Q: A loop glutamate, following a histidine, a proline and a leucine, stands out in this site on a SinR-like protein from Enterobacterales. The binder is a nanobody, numbered sequentially along its chain.

The target sequence is: MARYIITYDLVNRKDYGPLIERIKKYRKWAHPLESVWIVMTDDSATKIRDDLKNCLDNDDKVLVMKTTQGASWSGLNNNVSEWIKNNPAS

The starting nanobody is: EVQLVESGGGLVQPGGSLRLSCAASGVTGRITLMGWFRQAPGKGREFVATHSDITGTERTNYADSVKGRFTISRDNAGNSVYLQMNSLRAEDTAVYYCLFHVFYSGVGRADVSYWGQGTQVTVSS

Modelled complex:
Amino acid sequence: MARYIITYDLVNRKDYGPLIERIKKYRKWAHPLESVWIVMTDDSATKIRDDLKNCLDNDDKVLVMKTTQGASWSGLNNNVSEWIKNNPAS
Amino acid sequence: EVQLVESGGGLVQPGGSLRLSCAASGVTGRITLMGWFRQAPGKGREFVATHSDITGTERTNYADSVKGRFTISRDNAGNSVYLQMNSLRAEDTAVYYCLFHVFYSGVGRADVSYWGQGTQVTVSS
Repeated sequence: MARYIITYDLVNRKDYGPLIERIKKYRKWAHPLESVWIVMTDDSATKIRDDLKNCLDNDDKVLVMKTTQGASWSGLNNNVSEWIKNNPAS
Repeated sequence: EVQLVESGGGLVQPGGSLRLSCAASGVTGRITLMGWFRQAPGKGREFVATHSDITGTERTNYADSVKGRFTISRDNAGNSVYLQMNSLRAEDTAVYYCLFHVFYSGVGRADVSYWGQGTQVTVSS
């Protein structure tokens, strides 16, 4: 499994519940910031983007990026911090 | 436990007004969206209005069918949302549901959507 960062900018913000529920379907995920998720999946970045687009409006923006191992953070809660440590990039 | 309590529905003549209220209790996360959706008989649930504050960016959105007639607002404490409905039409007849999105940073637990039980609005000539 690879590790991806997902971030979005939602414009109309009518109901983004379906987007959230779609991201939660990944087997391993963390939600460190309001518009930022980290997921572990065997899916490609393109597949992730395509699946999320089904939950987005035309003017919403989404970025999916595979991470390397290096990470640094400040101000995240402890369980998110432990999750990142326990789910290294492969 | 989060509870949403809706009020203000009822029967009104065309051209009349109603004000819907939805109060949340037990919220411990950050409320990022409050809004109203409606469902007429035999139809899917449709968007009416939202007020959101995601990452410090506030936005208000209305369905085209209600712009200029409906106004969404919230109290300063941020736990209640209102929908002022003016110039009501027969087409506005529906069950109106409030929606809150709450952000929780974490793993295995994340943003939660909370829906009210709905309040009936009937616009009858």

How do they meet?

A: That glutamate, target E34, forms a salt bridge with R30 in the binder's CDR1. CDR2 and the framework meet the target loop from L10 to Y16, while CDR3 reaches across H31 toward W29 and W83. Every structure here, and every gain, loss or tie, is a computed estimate rather than a measurement.

Q: What does S113T in CDR3 do?

A: The mutant ranks about level with the parent sequence, which stays as it is. Serine grazes target G17, and threonine grazes both D15 and G17, while binder L99 loses contact with D15. The extra methyl seems to be tolerated without adding anything useful.

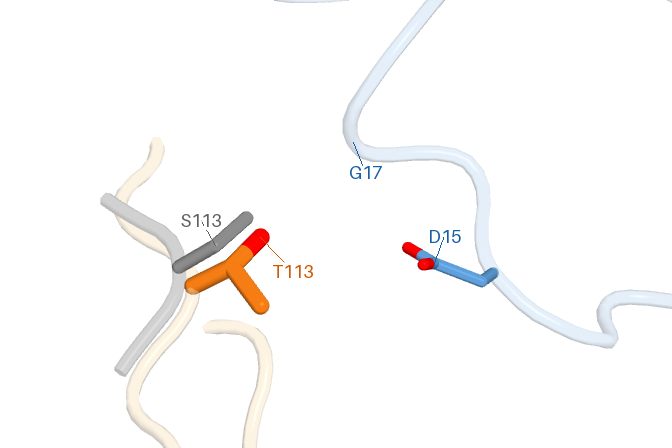
S113T beside target D15 and G17, with the old side chain gray, the new one orange and target residues blue. The close-ups each come from a single predicted structure, whose polar contacts are dashed; the text follows the consensus of the predictions, so the two can differ.

Q: And T32V in CDR1?

A: This edit is expected to help and is carried forward. Threonine hydrogen-bonds to target Y16, whereas the similarly shaped but nonpolar valine rests against E34. Binder L33 moves from R13 and Y16 to N12, F47 moves from K14 to R13, and T50 bonds to the N12 backbone. The gain may come from this reseating of the target loop.

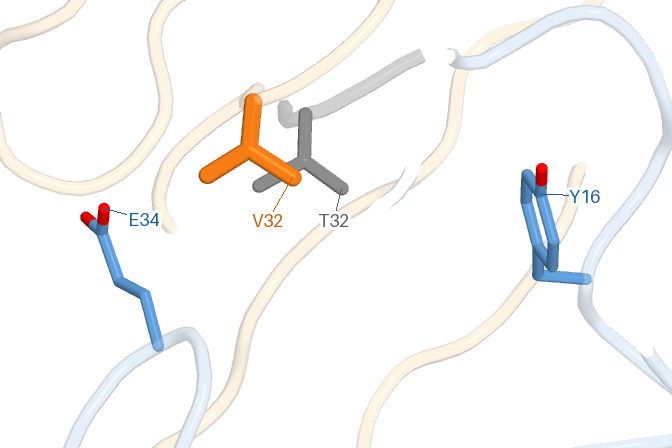
T32V with target Y16 and E34.

Q: How does F103W in CDR3 fare?

A: It ranks far lower, with no reliable bound arrangement predicted. The phenylalanine lies against target H31, L33 and E34, a space that may not accommodate the larger indole.

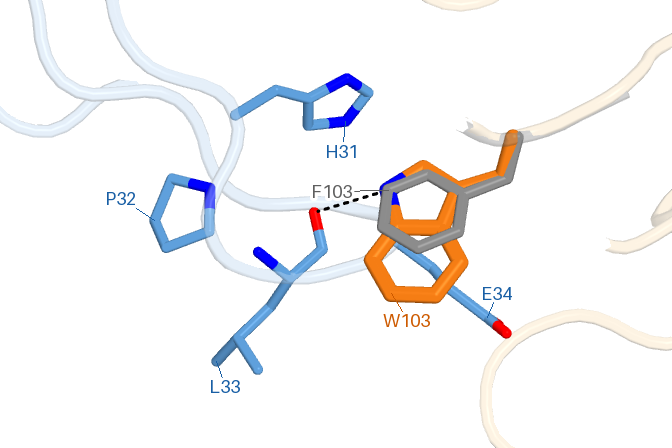
F103W with target H31, P32, L33 and E34.

Q: What about L99D, at the base of CDR3?

A: The modelled interface deteriorates sharply, and the binder's placement becomes uncertain. Leucine lies against target D15, so an aspartate here would probably put two negative charges together.

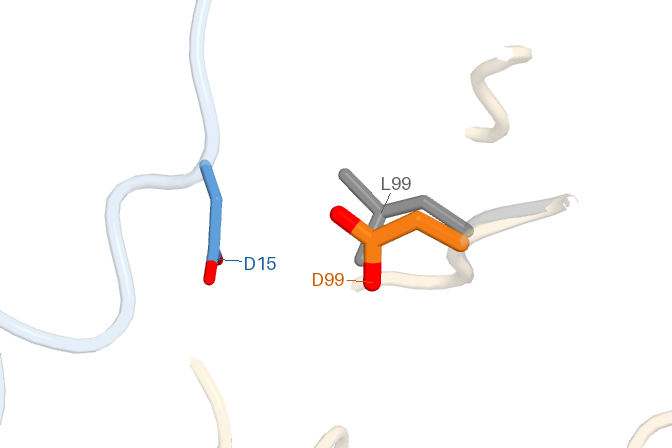
L99D near target D15, with the mutant laid onto the parent's pose.

Q: What happens with R30E in CDR1?

A: It is expected to hurt badly, and no dependable complex emerges. Arginine both rests against target E34 and pairs with its charge. Glutamate cannot keep that salt bridge and would likely repel E34.

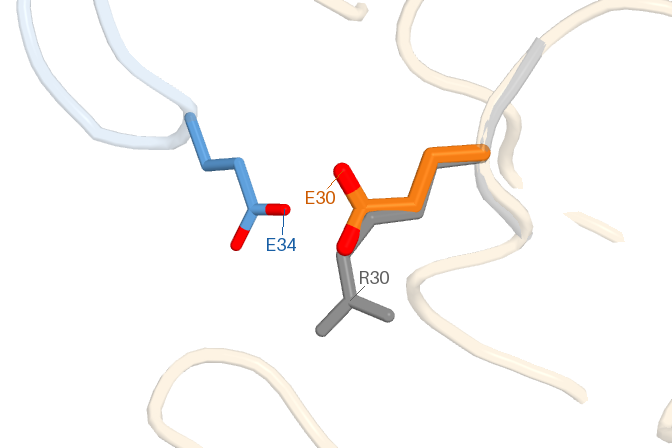
R30E near target E34, with the mutant superposed on the parent's pose.

Q: And V107I in CDR3?

A: The ranking is essentially unchanged, so the parent sequence keeps valine. Both side chains nestle against target A30, N79, V80 and W83. This largely hydrophobic patch appears to have room for an extra carbon but no reward for it.

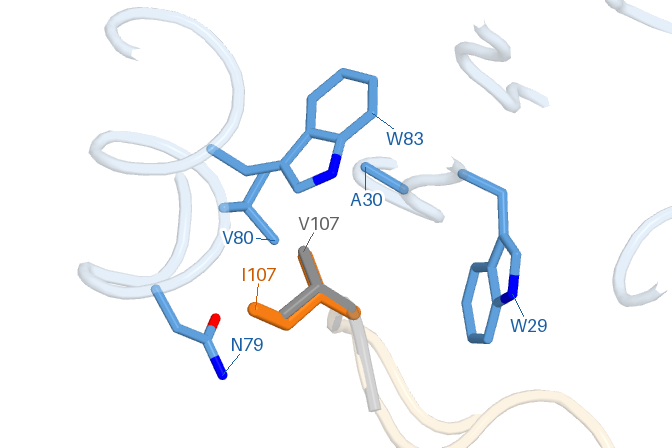
V107I with target W29, A30, N79, V80 and W83.

Q: What does A110S, further along CDR3, do?

A: This mutant ranks much lower and has no trustworthy docked position. The alanine methyl sits against target K24, W29 and W37. A hydroxyl among those rings and the lysine's carbon chain may give up water without finding a partner.

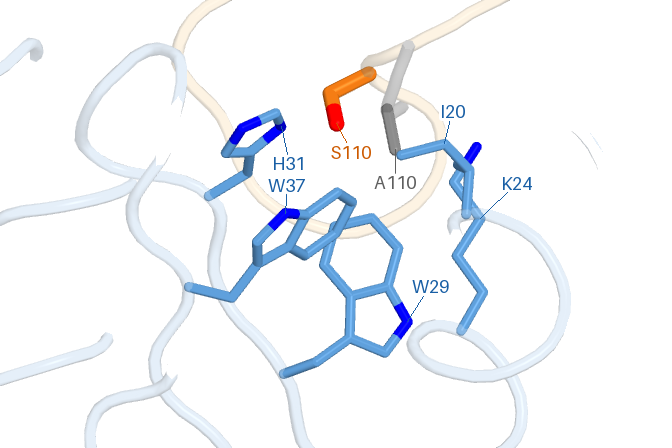
A110S with target I20, K24, W29, H31 and W37.

Q: How about T55N in CDR2?

A: The modelled interface improves, and the mutant becomes the parent sequence. Position 55 keeps its backbone hydrogen bond to target E34 and adds a bond to S35, plausibly because the amide reaches farther than threonine's hydroxyl. Elsewhere, binder S113 gains a bond to the G17 backbone, and V32 eases away from E34.

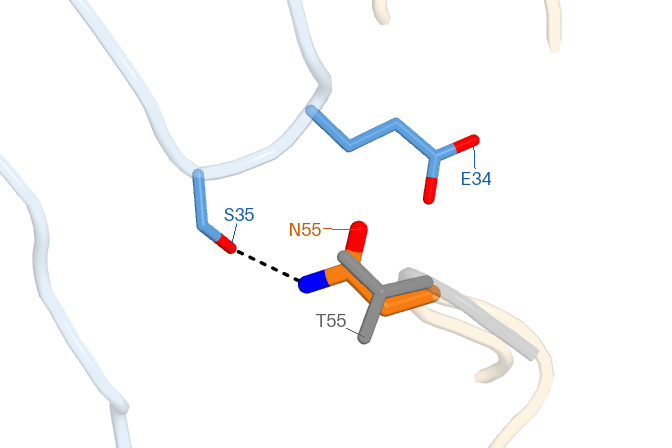
T55N with target E34 and S35.

Q: And S52T, also in CDR2?

A: It ranks lower. In the parent sequence, serine hydrogen-bonds to target N12, but threonine merely rests against it, perhaps because the methyl turns the hydroxyl away. Binder H101 also loses contact with Y16, and binder K67 comes close to the like-charged R13.

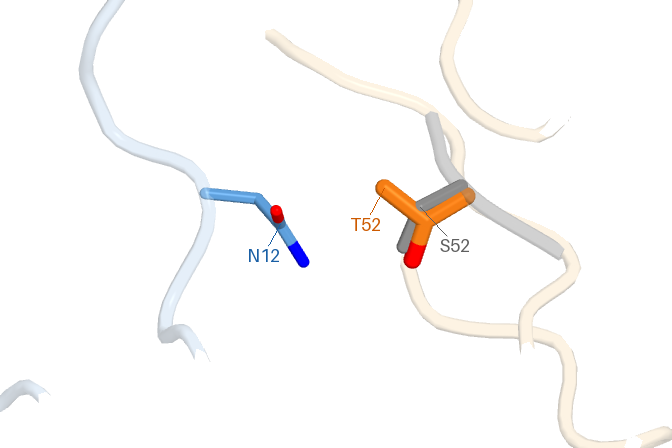
S52T with target N12.

Q: What about N55S+Y104V+R109E, spanning CDR2 and CDR3?

A: Together they are expected to hurt greatly. Serine at 55 keeps the backbone bond to target E34 but loses the bond to S35. Position 104 only brushes H31, and position 109 only brushes W29, both before and after. The lost bond may contribute, but no edit can be singled out.

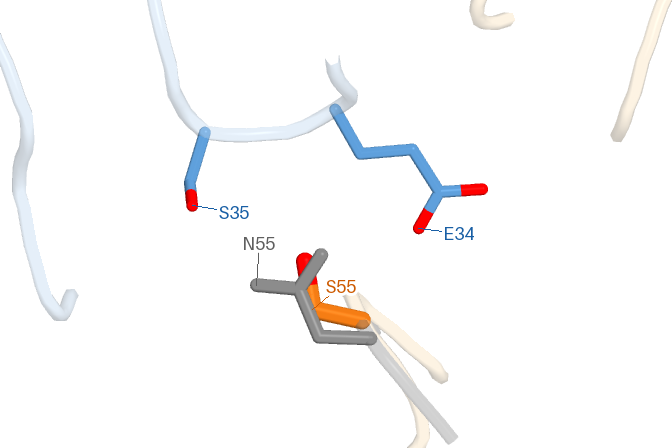
N55S with target E34 and S35.

Q: And V32I+N55S+Y104V?

A: The mutant ranks far lower, and its binding mode is unresolved. In the parent sequence, N55 bonds to target E34 and S35, while V32 and Y104 lightly touch E34 and H31, respectively. Sharing N55S+Y104V with the previous mutant casts suspicion on that pair, without separating them or clearing V32I.

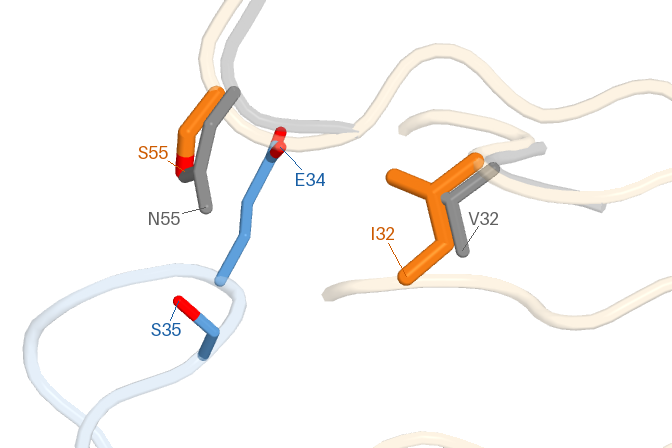
N55S and V32I with target E34 and S35.

Q: What does S113G do in CDR3?

A: The modelled interface deteriorates greatly. By now S113 hydrogen-bonds to target D15 and the G17 backbone, whereas glycine makes no lasting contact. Binder V32 settles against Y16 and E34, L33 and T50 lose their N12 contacts, and F47 returns from R13 to K14. Since threonine is tolerated in the starting design, the hydroxyl may matter, though glycine could also loosen the loop.

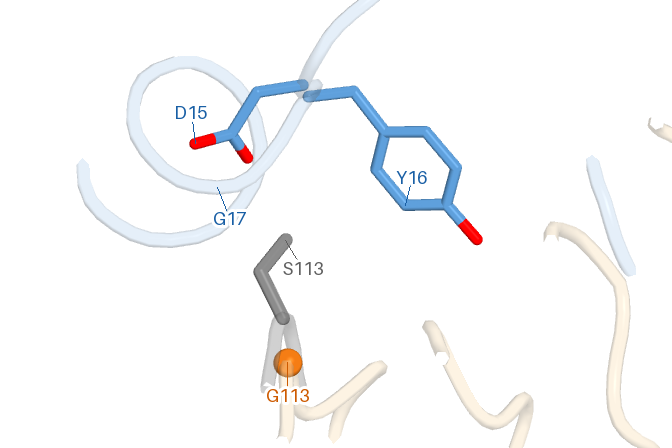
S113G with target D15, Y16 and G17.

Q: How does G106A+G108A+R109Y, all in CDR3, fare?

A: It ranks much lower. Position 106 retains its backbone bond to the backbone of target H31, and 108 and 109 still only skim W29, so local contacts do not explain the drop. Farther off, binder L33 and I54 meet Y16, F47 shifts to K14, and F37 loses K14. Replacing the glycines might strain CDR3, but R109Y could also be responsible.

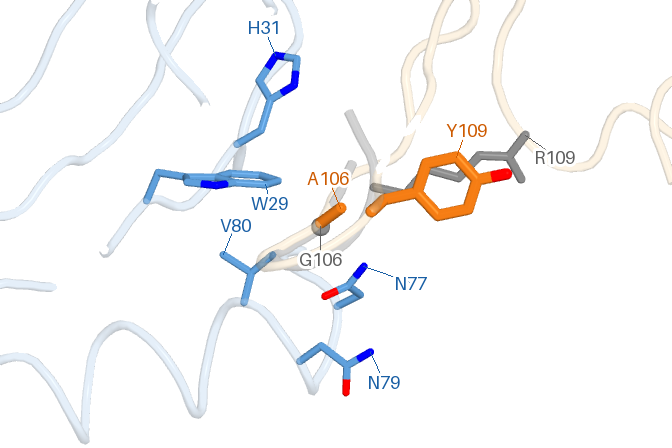
G106A and R109Y with target W29, H31, N77, N79 and V80.

Q: What about R30Y+D53P+F103M, one edit in each CDR?

A: The combination is expected to hurt severely, and the binder finds no convincing placement. It removes the charge that pairs with target E34 and the ring lying against H31, L33 and E34. It also puts a rigid proline where aspartate only grazes E34. Any of these could contribute.

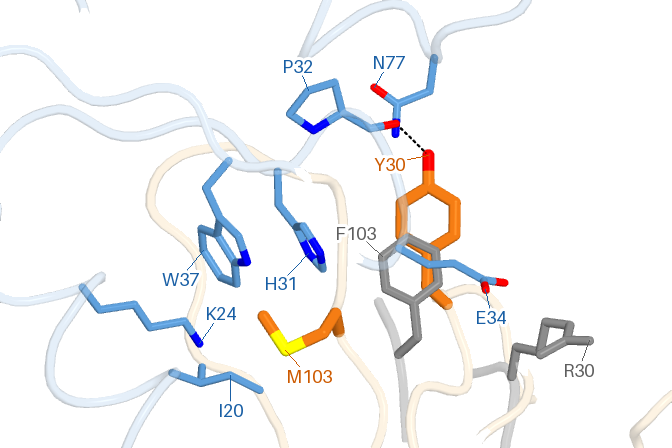
F103M and R30Y with target I20, K24, H31, P32, E34, W37 and N77.

Q: And V107Y in CDR3?

A: The ranking falls a long way. Tyrosine still meets target A30, N79 and W83 but loses V80. Binder S113 also loses its bond to G17, while V32 regains E34. With valine and isoleucine ranking alike, this patch seems to suit a compact aliphatic group better than a long, polar-tipped ring.

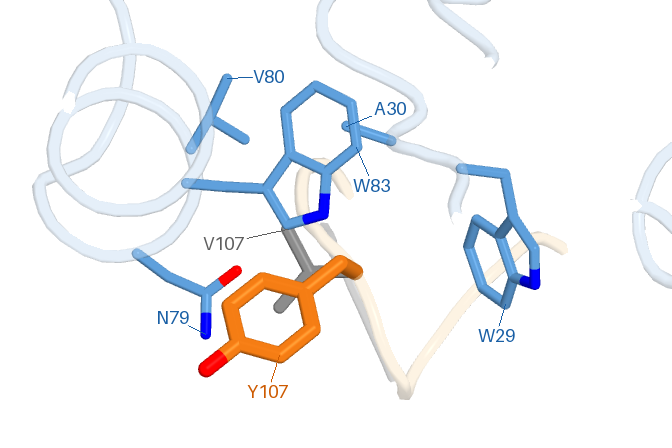
V107Y with target W29, A30, N79, V80 and W83.

Q: What happens with D111T in CDR3?

A: This edit is expected to hurt. Threonine keeps the contact with target I20 but loses aspartate's hydrogen bond to H31, suggesting that the carboxylate is the better partner for the histidine. Binder H101 trades I20 for a bond to D15, S113 loses its G17 bond, and V32 meets E34.

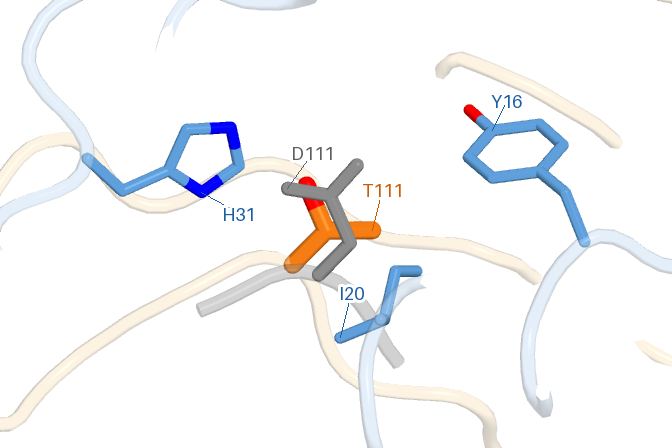
D111T with target Y16, I20 and H31.

Q: How about L33M+D53S+I54V, in CDR1 and CDR2?

A: The mutant ranks higher and becomes the parent sequence. Methionine rests against target N12 as leucine does, position 53 still grazes E34, and the smaller valine at 54 brushes E34 but no longer N12 or S35. Binder T50 and S52 now fit closely against N12. A snugger seat for N12, or less negative charge near E34, might explain the gain, but the edits are not assessed separately.

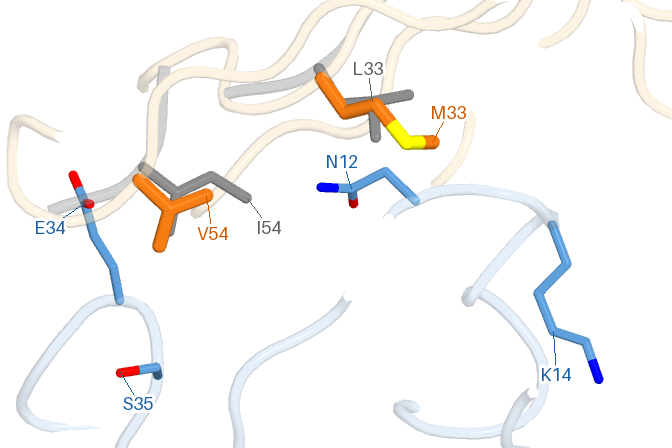
L33M and I54V with target N12, K14, E34 and S35.

Q: And R30V in CDR1?

A: The modelled interface deteriorates markedly. Valine loses the salt bridge and hardly reaches target E34. Binder M33 slides from N12 to Y16, F47 shifts from R13 to K14, F37 loses K14, and N61 meets N12. Because a neutral residue also does poorly, repulsion alone is unlikely to explain R30E, and the salt bridge itself appears important.

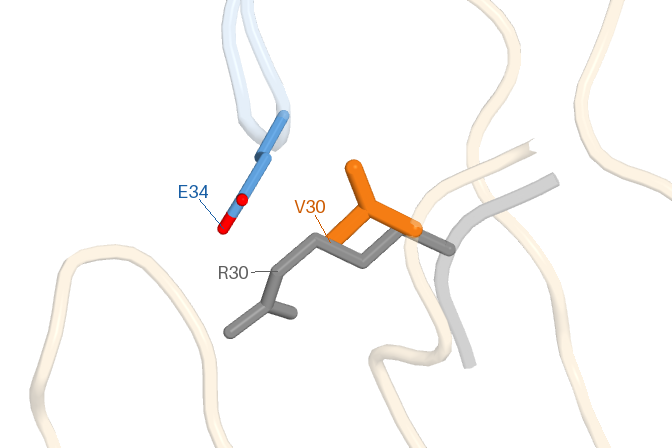
R30V with target E34.

Q: Which design ranks highest overall?

A: The one carrying T32V+L33M+D53S+I54V+T55N. It ranks far above the start and has a confidently predicted interface, although whether it really binds is unknown.

Its sequence is: EVQLVESGGGLVQPGGSLRLSCAASGVTGRIVMMGWFRQAPGKGREFVATHSSVNGTERTNYADSVKGRFTISRDNAGNSVYLQMNSLRAEDTAVYYCLFHVFYSGVGRADVSYWGQGTQVTVSS

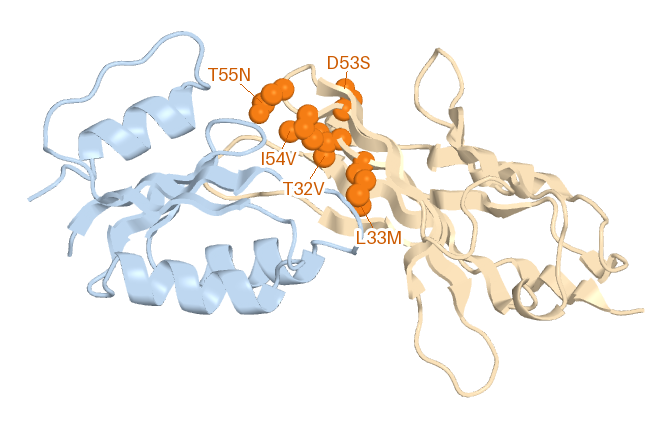
The final complex, with the target pale blue, the binder pale orange and side chains that differ from the start as orange spheres.

Q: What does this target want from a binder?

A: Around target E34, the predictions favor a long, positive side chain at binder position 30, phenylalanine at 103, and asparagine at 55 to reach S35. They prefer valine to threonine at 32, and serine at 52 to bond with target N12. M33, S53 and V54 are supported only as a group.

In CDR3, they favor valine or isoleucine at 107 against target V80 and W83, and alanine at 110 against W29 and W37. Aspartate at 111 suits H31, and a small hydroxyl-bearing residue at 113 suits D15 and G17. Binder R59, which pairs with target D9, and S105, which bonds to H31, P32 and N77, also carry the modelled interface, though neither is varied.

The predictions argue against removing the positive charge at 30, placing an acid at 99 beside target D15, fitting larger rings at 103 or 107, adding a hydroxyl at 110, or reducing 113 to glycine.